# Designing a nanobody against a DUF167 protein

Our target is a DUF167 domain-containing protein from Thermithiobacillus.

Target sequence: MSQAAPAPYRWVAGDLILSVHVQPGAKRTQVAGLHAGAVKIRLQARPVEGAANAALIAFLAEQFGLPRKAVQILQGESSREKRLRLRTPAPERVAAVLQSWVLQA

Starting nanobody, numbered sequentially along the chain: EVQLQESGGGLVQAGGSLRLSCAASGSTFSSYSVGWYRQAPGKQREVVAVITSDGILYYVDSVKGRFTISRDNAKNTVYLQMNSLKPEDTAVYYCNVADLRILRIIEWGKGTLVTVSS

Structure prediction before any mutation:
Amino acid sequence: MSQAAPAPYRWVAGDLILSVHVQPGAKRTQVAGLHAGAVKIRLQARPVEGAANAALIAFLAEQFGLPRKAVQILQGESSREKRLRLRTPAPERVAAVLQSWVLQA
Amino acid sequence: EVQLQESGGGLVQAGGSLRLSCAASGSTFSSYSVGWYRQAPGKQREVVAVITSDGILYYVDSVKGRFTISRDNAKNTVYLQMNSLKPEDTAVYYCNVADLRILRIIEWGKGTLVTVSS
């Protein structure tokens, strides 16, 4: 048996570190639960690295009420498995976003 | 296993107040997020208020200053105090318990109808 998957997010000094699994080429952007412990996000973007990354950054910035510059890909720029840093999102906004994502899952 | 039961809904005139309760049985929910949601006819279910396991509160803008979510862990109950009610608050209100670490709803309540007449 494998151990329980780690949470897809954690707080580090006021920043939110988020793990995602990205599927570009969707008709609309939506969160679709977890994939191997990461938030599964279907993106309305062409399946080309730059377009997908830009769409992901824009989506997360909008969801968390942040400027795009506050959303940074830390790992997986060329991969569907990505880890991102969201700088200083408001905790109540994070709670609202996560609750909304739970509904979509 | 958690089971949830809402209560406290009913018919009230605009400007009135109601207090909804969401009681959990089967296990404690102190480690989970609890949310209140509402669904008006023909609309999608929307979040109204959230209280996380570590005490972070969220309210949708349309209810700020009028609604208060609170948690009584000794009674395994979450409350939604609804003051200054408006006809647009008319909806079926649901609570849920979620584990935000794995992005899963643990359980939904069955819903309680709130009707606000003008």
């Amino acid at each position: 048996m494998s151990q329980a998957a780690p949470a897809p997010y954690r707080w580090v000094a006021g920043d939110l570190i988020l793990s995602v699994h990205v599927q570009p080429g969707a008709k609309r952007t939506q969160v679709a639960g977890l994939h191997a412990g990461a938030v599964k996000i279907r993106l309305q973007a062409r399946p080309v690295e730059g377009a997908a990354n830009a769409a992901l950054i824009a989506f997360l910035a909008e969801q968390f009420g942040l400027p795009r510059k506050a959303v940074q890909i830390l790992q997986g720029e060329s991969s569907r498995e990505k880890r991102l840093r969201l700088r200083t999102p408001a905790p109540e906004r994070v709670a609202a976003v996560l609750q909304s994502w739970v509904l979509q899952a | 296993e958690v089971q949830l039961q809402e209560s406290g809904g009913g018919l009230v005139q605009a400007g009135g107040s109601l207090r909804l309760s969401c009681a959990a049985s089967g296990s404690t929910f102190s480690s989970y997020s609890v949310g209140w949601y509402r669904q008006a006819p023909g609309k999608q279910r929307e979040v109204v208020a959230v209280i996380t396991s570590d005490g972070i509160l969220y309210y949708v803008d349309s209810v700020k200053g009028r609604f208060t979510i609170s948690r009584d862990n000794a009674k395994n109950t979450v409350y939604l105090q609804m003051n200054s009610l408006k006809p647009e608050d008319t909806a079926v209100y649901y609570c849920n318990v979620a584990d935000l670490r794995i992005l899963r709803i643990i359980e939904w309540g069955k819903g309680t109808l709130v009707t606000v007449s003008s």

Every structure and outcome we discuss is a prediction, so experiments could tell a different story.

## 1. Binder position 105

We begin in CDR3 with I to V at position 105, where the isoleucine touches target V102. Predicted binding is stronger, and this candidate becomes our template, the design we build on. Valine keeps the same contact, so perhaps the shorter side chain simply fits more comfortably.

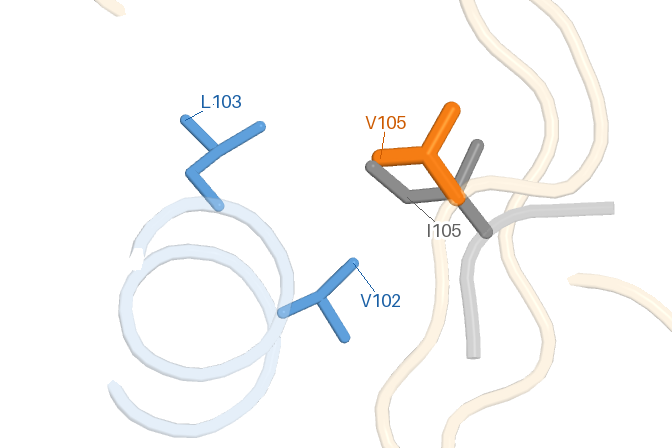
I to V at position 105 near target V102 and L103, with the old side chain gray, the new one orange and target residues blue. Here and below, any dashes link polar atoms that lie close in one sampled model; the text follows the consensus of the predictions, so the two can differ.

## 2. Binder position 100

Next comes L to F at position 100, whose leucine rests against target L98 and Q99. The mutation is expected to enhance affinity, and we carry it forward. Phenylalanine keeps both partners and reaches target Y9 and V102, while binder T52 picks up target A95. The ring probably helps by bridging the target's helix and strand.

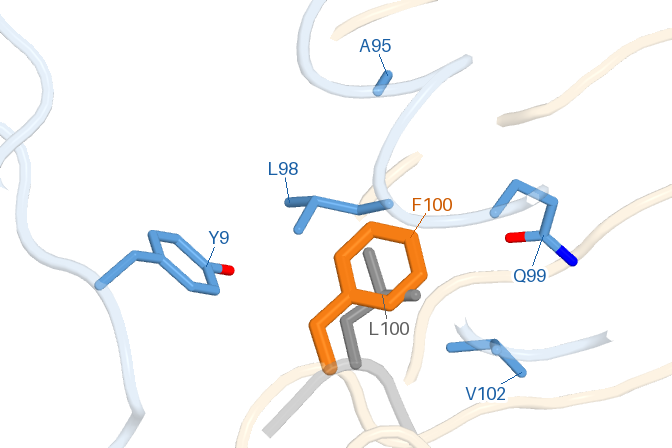
L to F at position 100, with target Y9, L98, Q99 and V102.

## 3. Binder positions 33, 96, 98 and 103

Now we combine S to T at position 33, N to A at 96, A to S at 98 and L to N at 103. Binder S33 and N96 hydrogen-bond to target Q99, A98 touches target V102, and binder L103 meets target L34 and V39.

This candidate comes out far behind in the prediction, with no reliable placement on the target. Disturbed hydrogen bonds or lost hydrophobic packing could be responsible, but we cannot separate them.

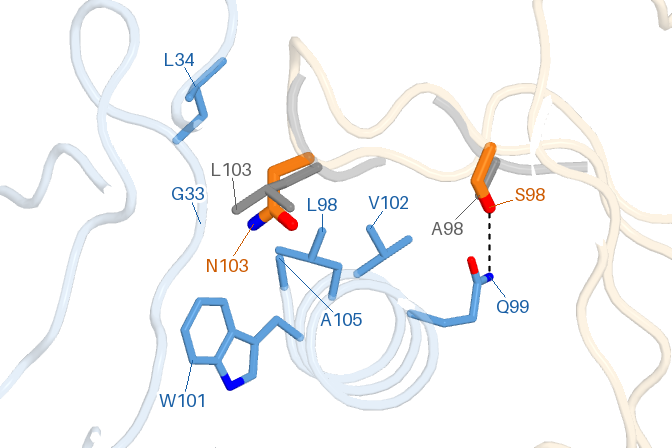
L to N at position 103 and A to S at 98, with target L34, Q99 and V102.

## 4. Binder position 53

Consider S to G at position 53, a CDR2 site without a lasting target contact. Predicted binding is essentially unchanged, so we keep the template. Glycine finds no partner either, and binder T52 loses target A95 at little apparent cost.

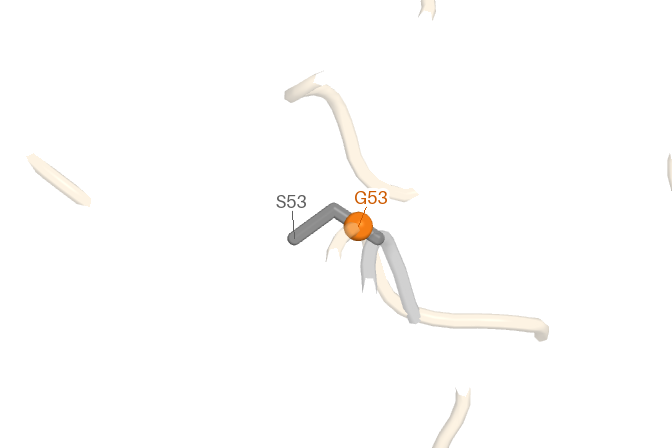
S to G at position 53, with no target residue close enough to draw.

## 5. Binder position 58

What about Y to L at position 58, where tyrosine touches target A96? The prediction comes out about level, and the template stays. Leucine meets target E92, A95 and A96, and binder I56 gains target A95. However, binder Y37, T52 and A98 lose packing contacts, so gains and losses may cancel.

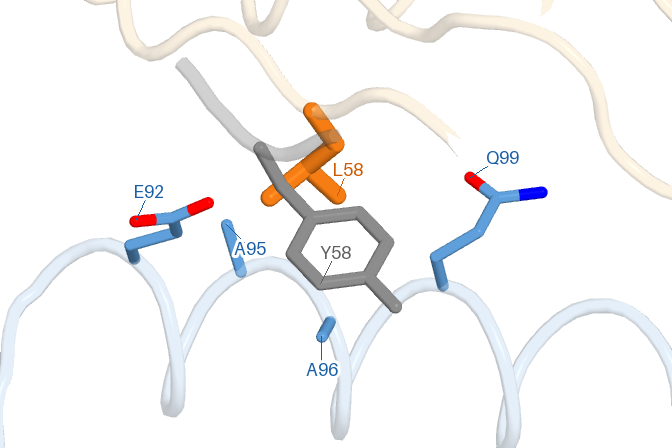
Y to L at position 58, with target E92, A95 and A96.

## 6. Binder position 56

Nearby, we try I to T at position 56, which lies against target P91. Expected affinity hardly moves, and we retain isoleucine. Threonine holds the same contact, suggesting that a large hydrophobic side chain is unnecessary here.

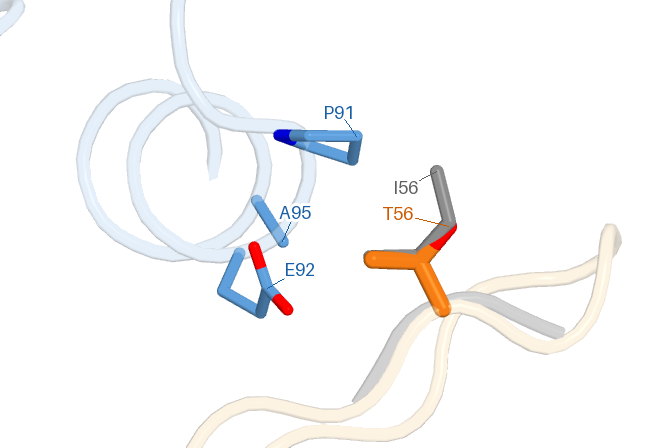
I to T at position 56, with target P91, E92 and A95.

## 7. Binder positions 100, 103, 104 and 105

This candidate carries F to S at position 100, L to W at 103, R to A at 104 and V to F at 105. In the template, F100 touches target Y9, L98, Q99 and V102, and binder L103 meets target L34 and V39. Binder V105 contacts target V102, which R104 only grazes.

The modelled interface deteriorates, so we keep none of these. Tryptophan spreads across the target, adding P8, Y9, L98, W101 and V102, while binder F105 shifts to target L103. Binder S100 touches target L98 and makes a backbone hydrogen bond with target Y9. Losing the ring at 100 may outweigh the gains, although no mutation is isolated.

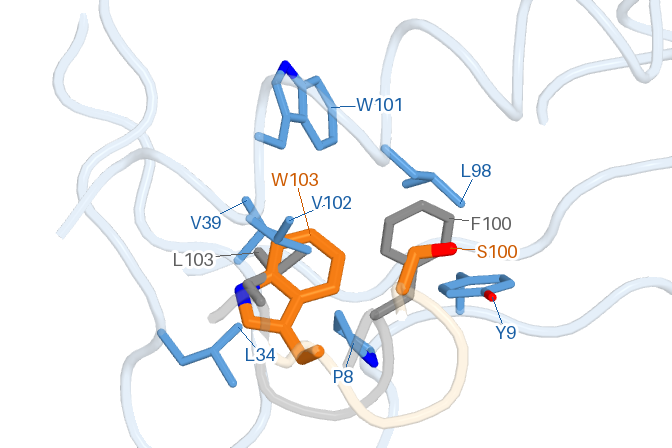
L to W at position 103 and F to S at 100, with target Y9, L34, V39 and L98.

## 8. Binder position 103

Now take L to E at position 103 alone, replacing the leucine against target L34 and V39. Predicted binding is far weaker, with no dependable bound arrangement, and the template stands. Burying a negative charge among hydrophobic side chains is probably too costly.

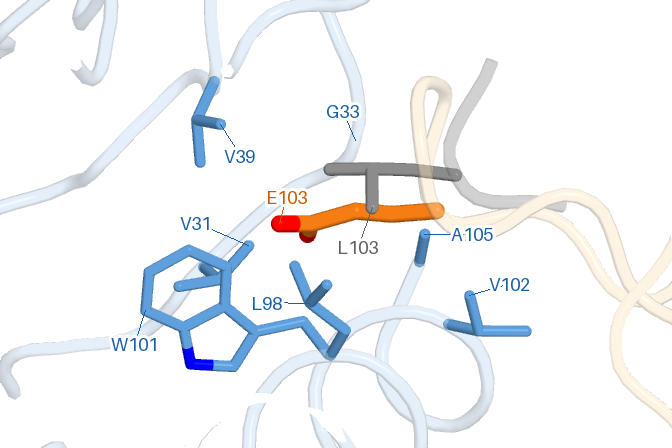
L to E at position 103, overlaid on the template's pose, with target V39, L98 and W101.

## 9. Binder position 31

In CDR1, we make S to R at position 31, where serine has no regular partner on the target. The prediction shows no real change, so serine stays. Arginine also makes no persistent contact, presumably because the site lies outside the interface.

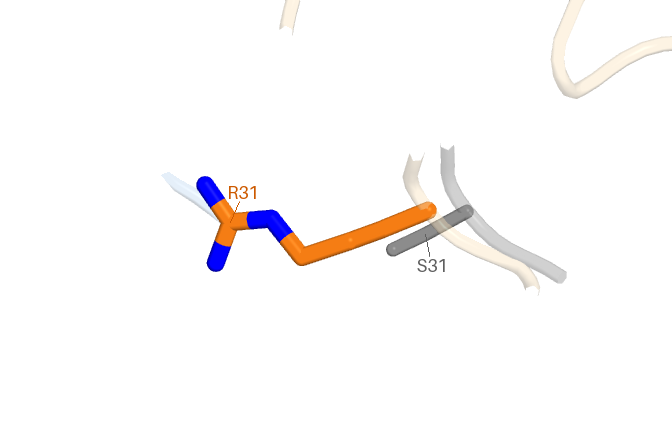
S to R at position 31, with no target residue within drawing range.

## 10. Binder position 52

Our next mutation is T to H at position 52, whose threonine sits against target A95. This candidate is expected to be a much weaker binder, and we drop it. Its placement is uncertain, so we can only infer that the ring may be too bulky beside the helix.

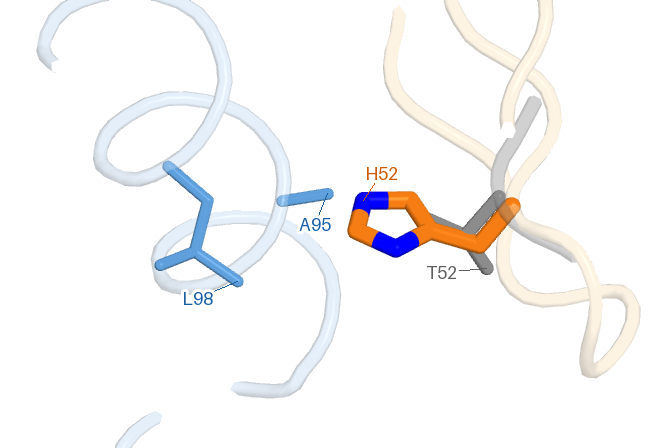
T to H at position 52, with target A95 and L98.

## 11. Binder position 58

We return to the tyrosine touching target A96, with Y to K at position 58. The mutation is expected to reduce affinity, so we leave it out. Lysine still touches A96, and contacts alone don't explain the result. Its charge may suit this small nonpolar partner poorly.

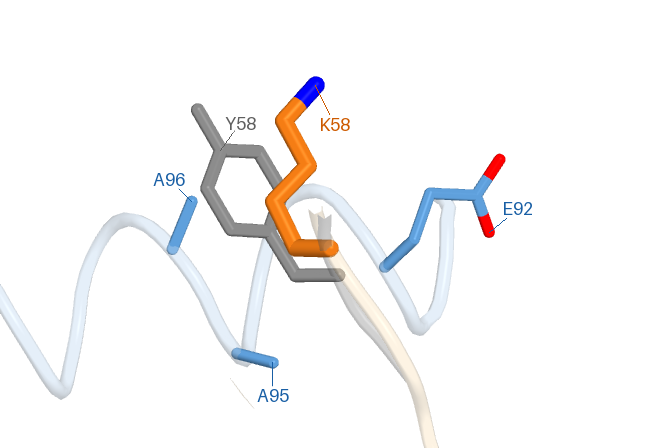
Y to K at position 58, with target E92, A95 and A96.

## 12. Binder position 58

And Y to M at position 58, at that same contact with target A96? Predicted binding is about the same, leaving the template unchanged. Methionine touches target E92 and A96, while binder T52 loses target A95. As with leucine, an uncharged, hydrophobic replacement seems adequate.

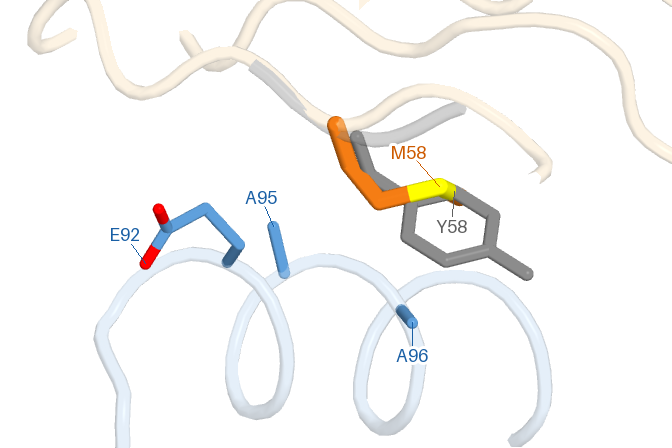
Y to M at position 58, with target E92, A95 and A96.

## 13. Binder positions 58, 99, 103 and 105

Here we combine Y to L at position 58, D to S at 99, L to G at 103 and V to P at 105. Binder D99 has no stable contact, but Y58 touches target A96, binder L103 meets target L34 and V39, and V105 meets target V102.

The candidate falls far behind in the prediction, without a trustworthy complex, and we discard it. Glycine removes a hydrophobic side chain and proline may distort CDR3, though neither is tested alone.

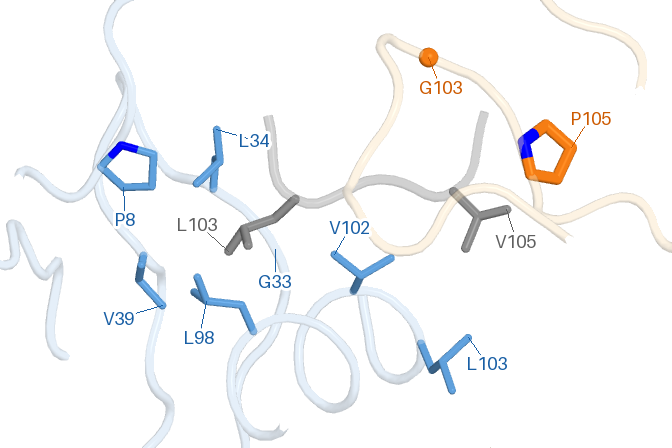
L to G at position 103 and V to P at 105, overlaid on the template's pose, with target L34, V39 and V102.

## 14. Binder position 103

Next is L to Y at position 103, again replacing the contact with target L34 and V39. Expected affinity drops sharply, no convincing binding mode emerges, and leucine stays. Size alone is a doubtful explanation, since tryptophan finds room in candidate 7, albeit with other mutations. Tyrosine's hydroxyl or shape may be the difficulty.

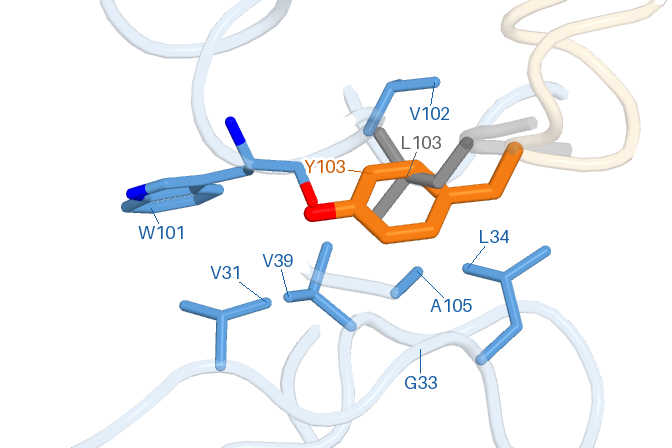
L to Y at position 103, with target L34, V39 and W101.

## 15. Binder positions 56, 57, 99 and 102

Now we make I to T at position 56, L to Q at 57, D to S at 99 and I to R at 102. Binder I56 touches target P91, L57 brushes target E92, I102 skims target L34, and D99 has no lasting partner.

The modelled interface improves, and this becomes the template. Binder T56 touches target P91 and E92, while Q57, S99 and R102 only graze target E92, V102 and L34, respectively. Binder L103 gains target G33, and Y37 loses its packing against target Q99. These small shifts don't clearly explain the gain. Polar side chains may suit the rim, but no single mutation earns the credit.

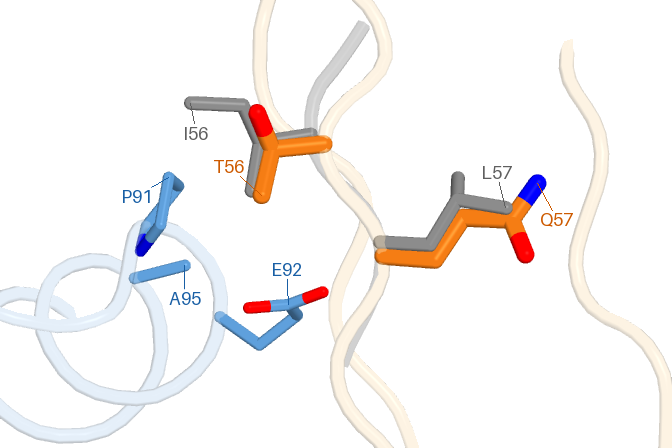
I to T at position 56 and L to Q at 57, with target P91, E92 and A95.

## 16. Binder position 104

We follow with R to L at position 104, where arginine just brushes target V102. The candidate roughly ties in the prediction, so arginine remains. Leucine's contact is equally faint, suggesting that this side chain contributes little.

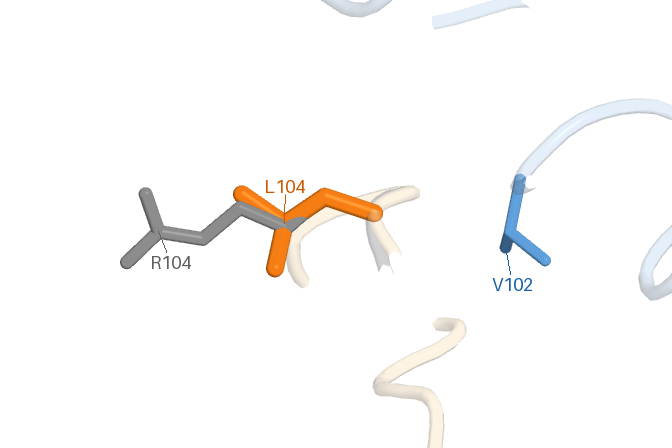
R to L at position 104, with target V102.

## 17. Binder positions 98, 100, 101 and 104

This candidate brings A to S at position 98, F to V at 100, R to F at 101 and R to M at 104. Binder A98 touches target V102, which R104 grazes. Binder F100 spans target Y9, L98, Q99 and V102, and R101 meets target A4 and A7.

Predicted binding is weaker, and the template holds. Binder S98 adds a hydrogen bond to target Q99, but S33 loses its own. Binder V100 keeps only target Y9 and L98, and F101 meets target A7 and Y9. Binder M104 still grazes target V102, while V105 loses it. Thinner packing along the helix is a plausible cause, though we cannot assign it to one mutation.

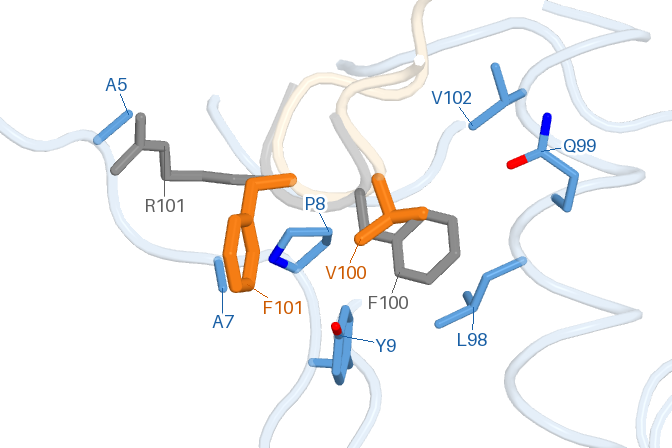
F to V at position 100 and R to F at 101, with target A7, Y9, L98 and V102.

## What this target wants

Our best design is candidate 15, which also inherits the mutations from candidates 1 and 2. It is expected to be a much stronger binder than the starting nanobody, and its interface is confidently modelled.

Final sequence: EVQLQESGGGLVQAGGSLRLSCAASGSTFSSYSVGWYRQAPGKQREVVAVITSDGTQYYVDSVKGRFTISRDNAKNTVYLQMNSLKPEDTAVYYCNVASFRRLRVIEWGKGTLVTVSS

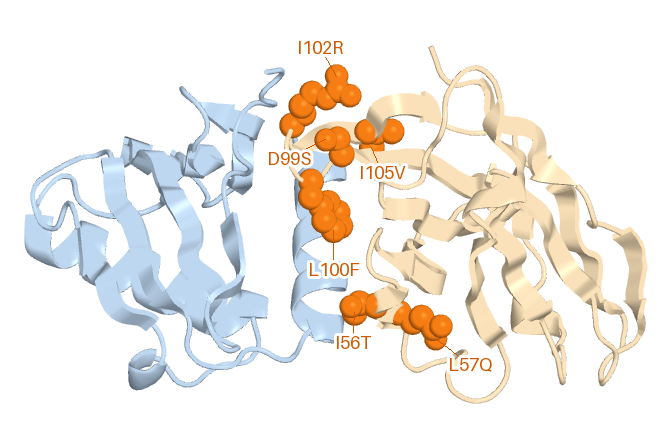
The final complex, with the target pale blue, the binder pale orange and side chains that differ from the start as orange spheres.

The predictions favor a hydrophobic CDR3 core: phenylalanine at 100 bridging target Y9 and the helix, leucine at 103 against target L34 and V39, and compact valine at 105 on target V102. Around it, binder S33, Y37 and N96 hydrogen-bond to target Q99, while Y37 and W108 cover target L103. They also favor a small residue at binder position 52 and an uncharged, largely hydrophobic one at 58, and they accommodate polar residues at the rim.

They disfavor glutamate or tyrosine at binder position 103, histidine at 52 and lysine at 58. Shrinking binder F100 also looks unfavorable, although serine and valine appear there only alongside other mutations.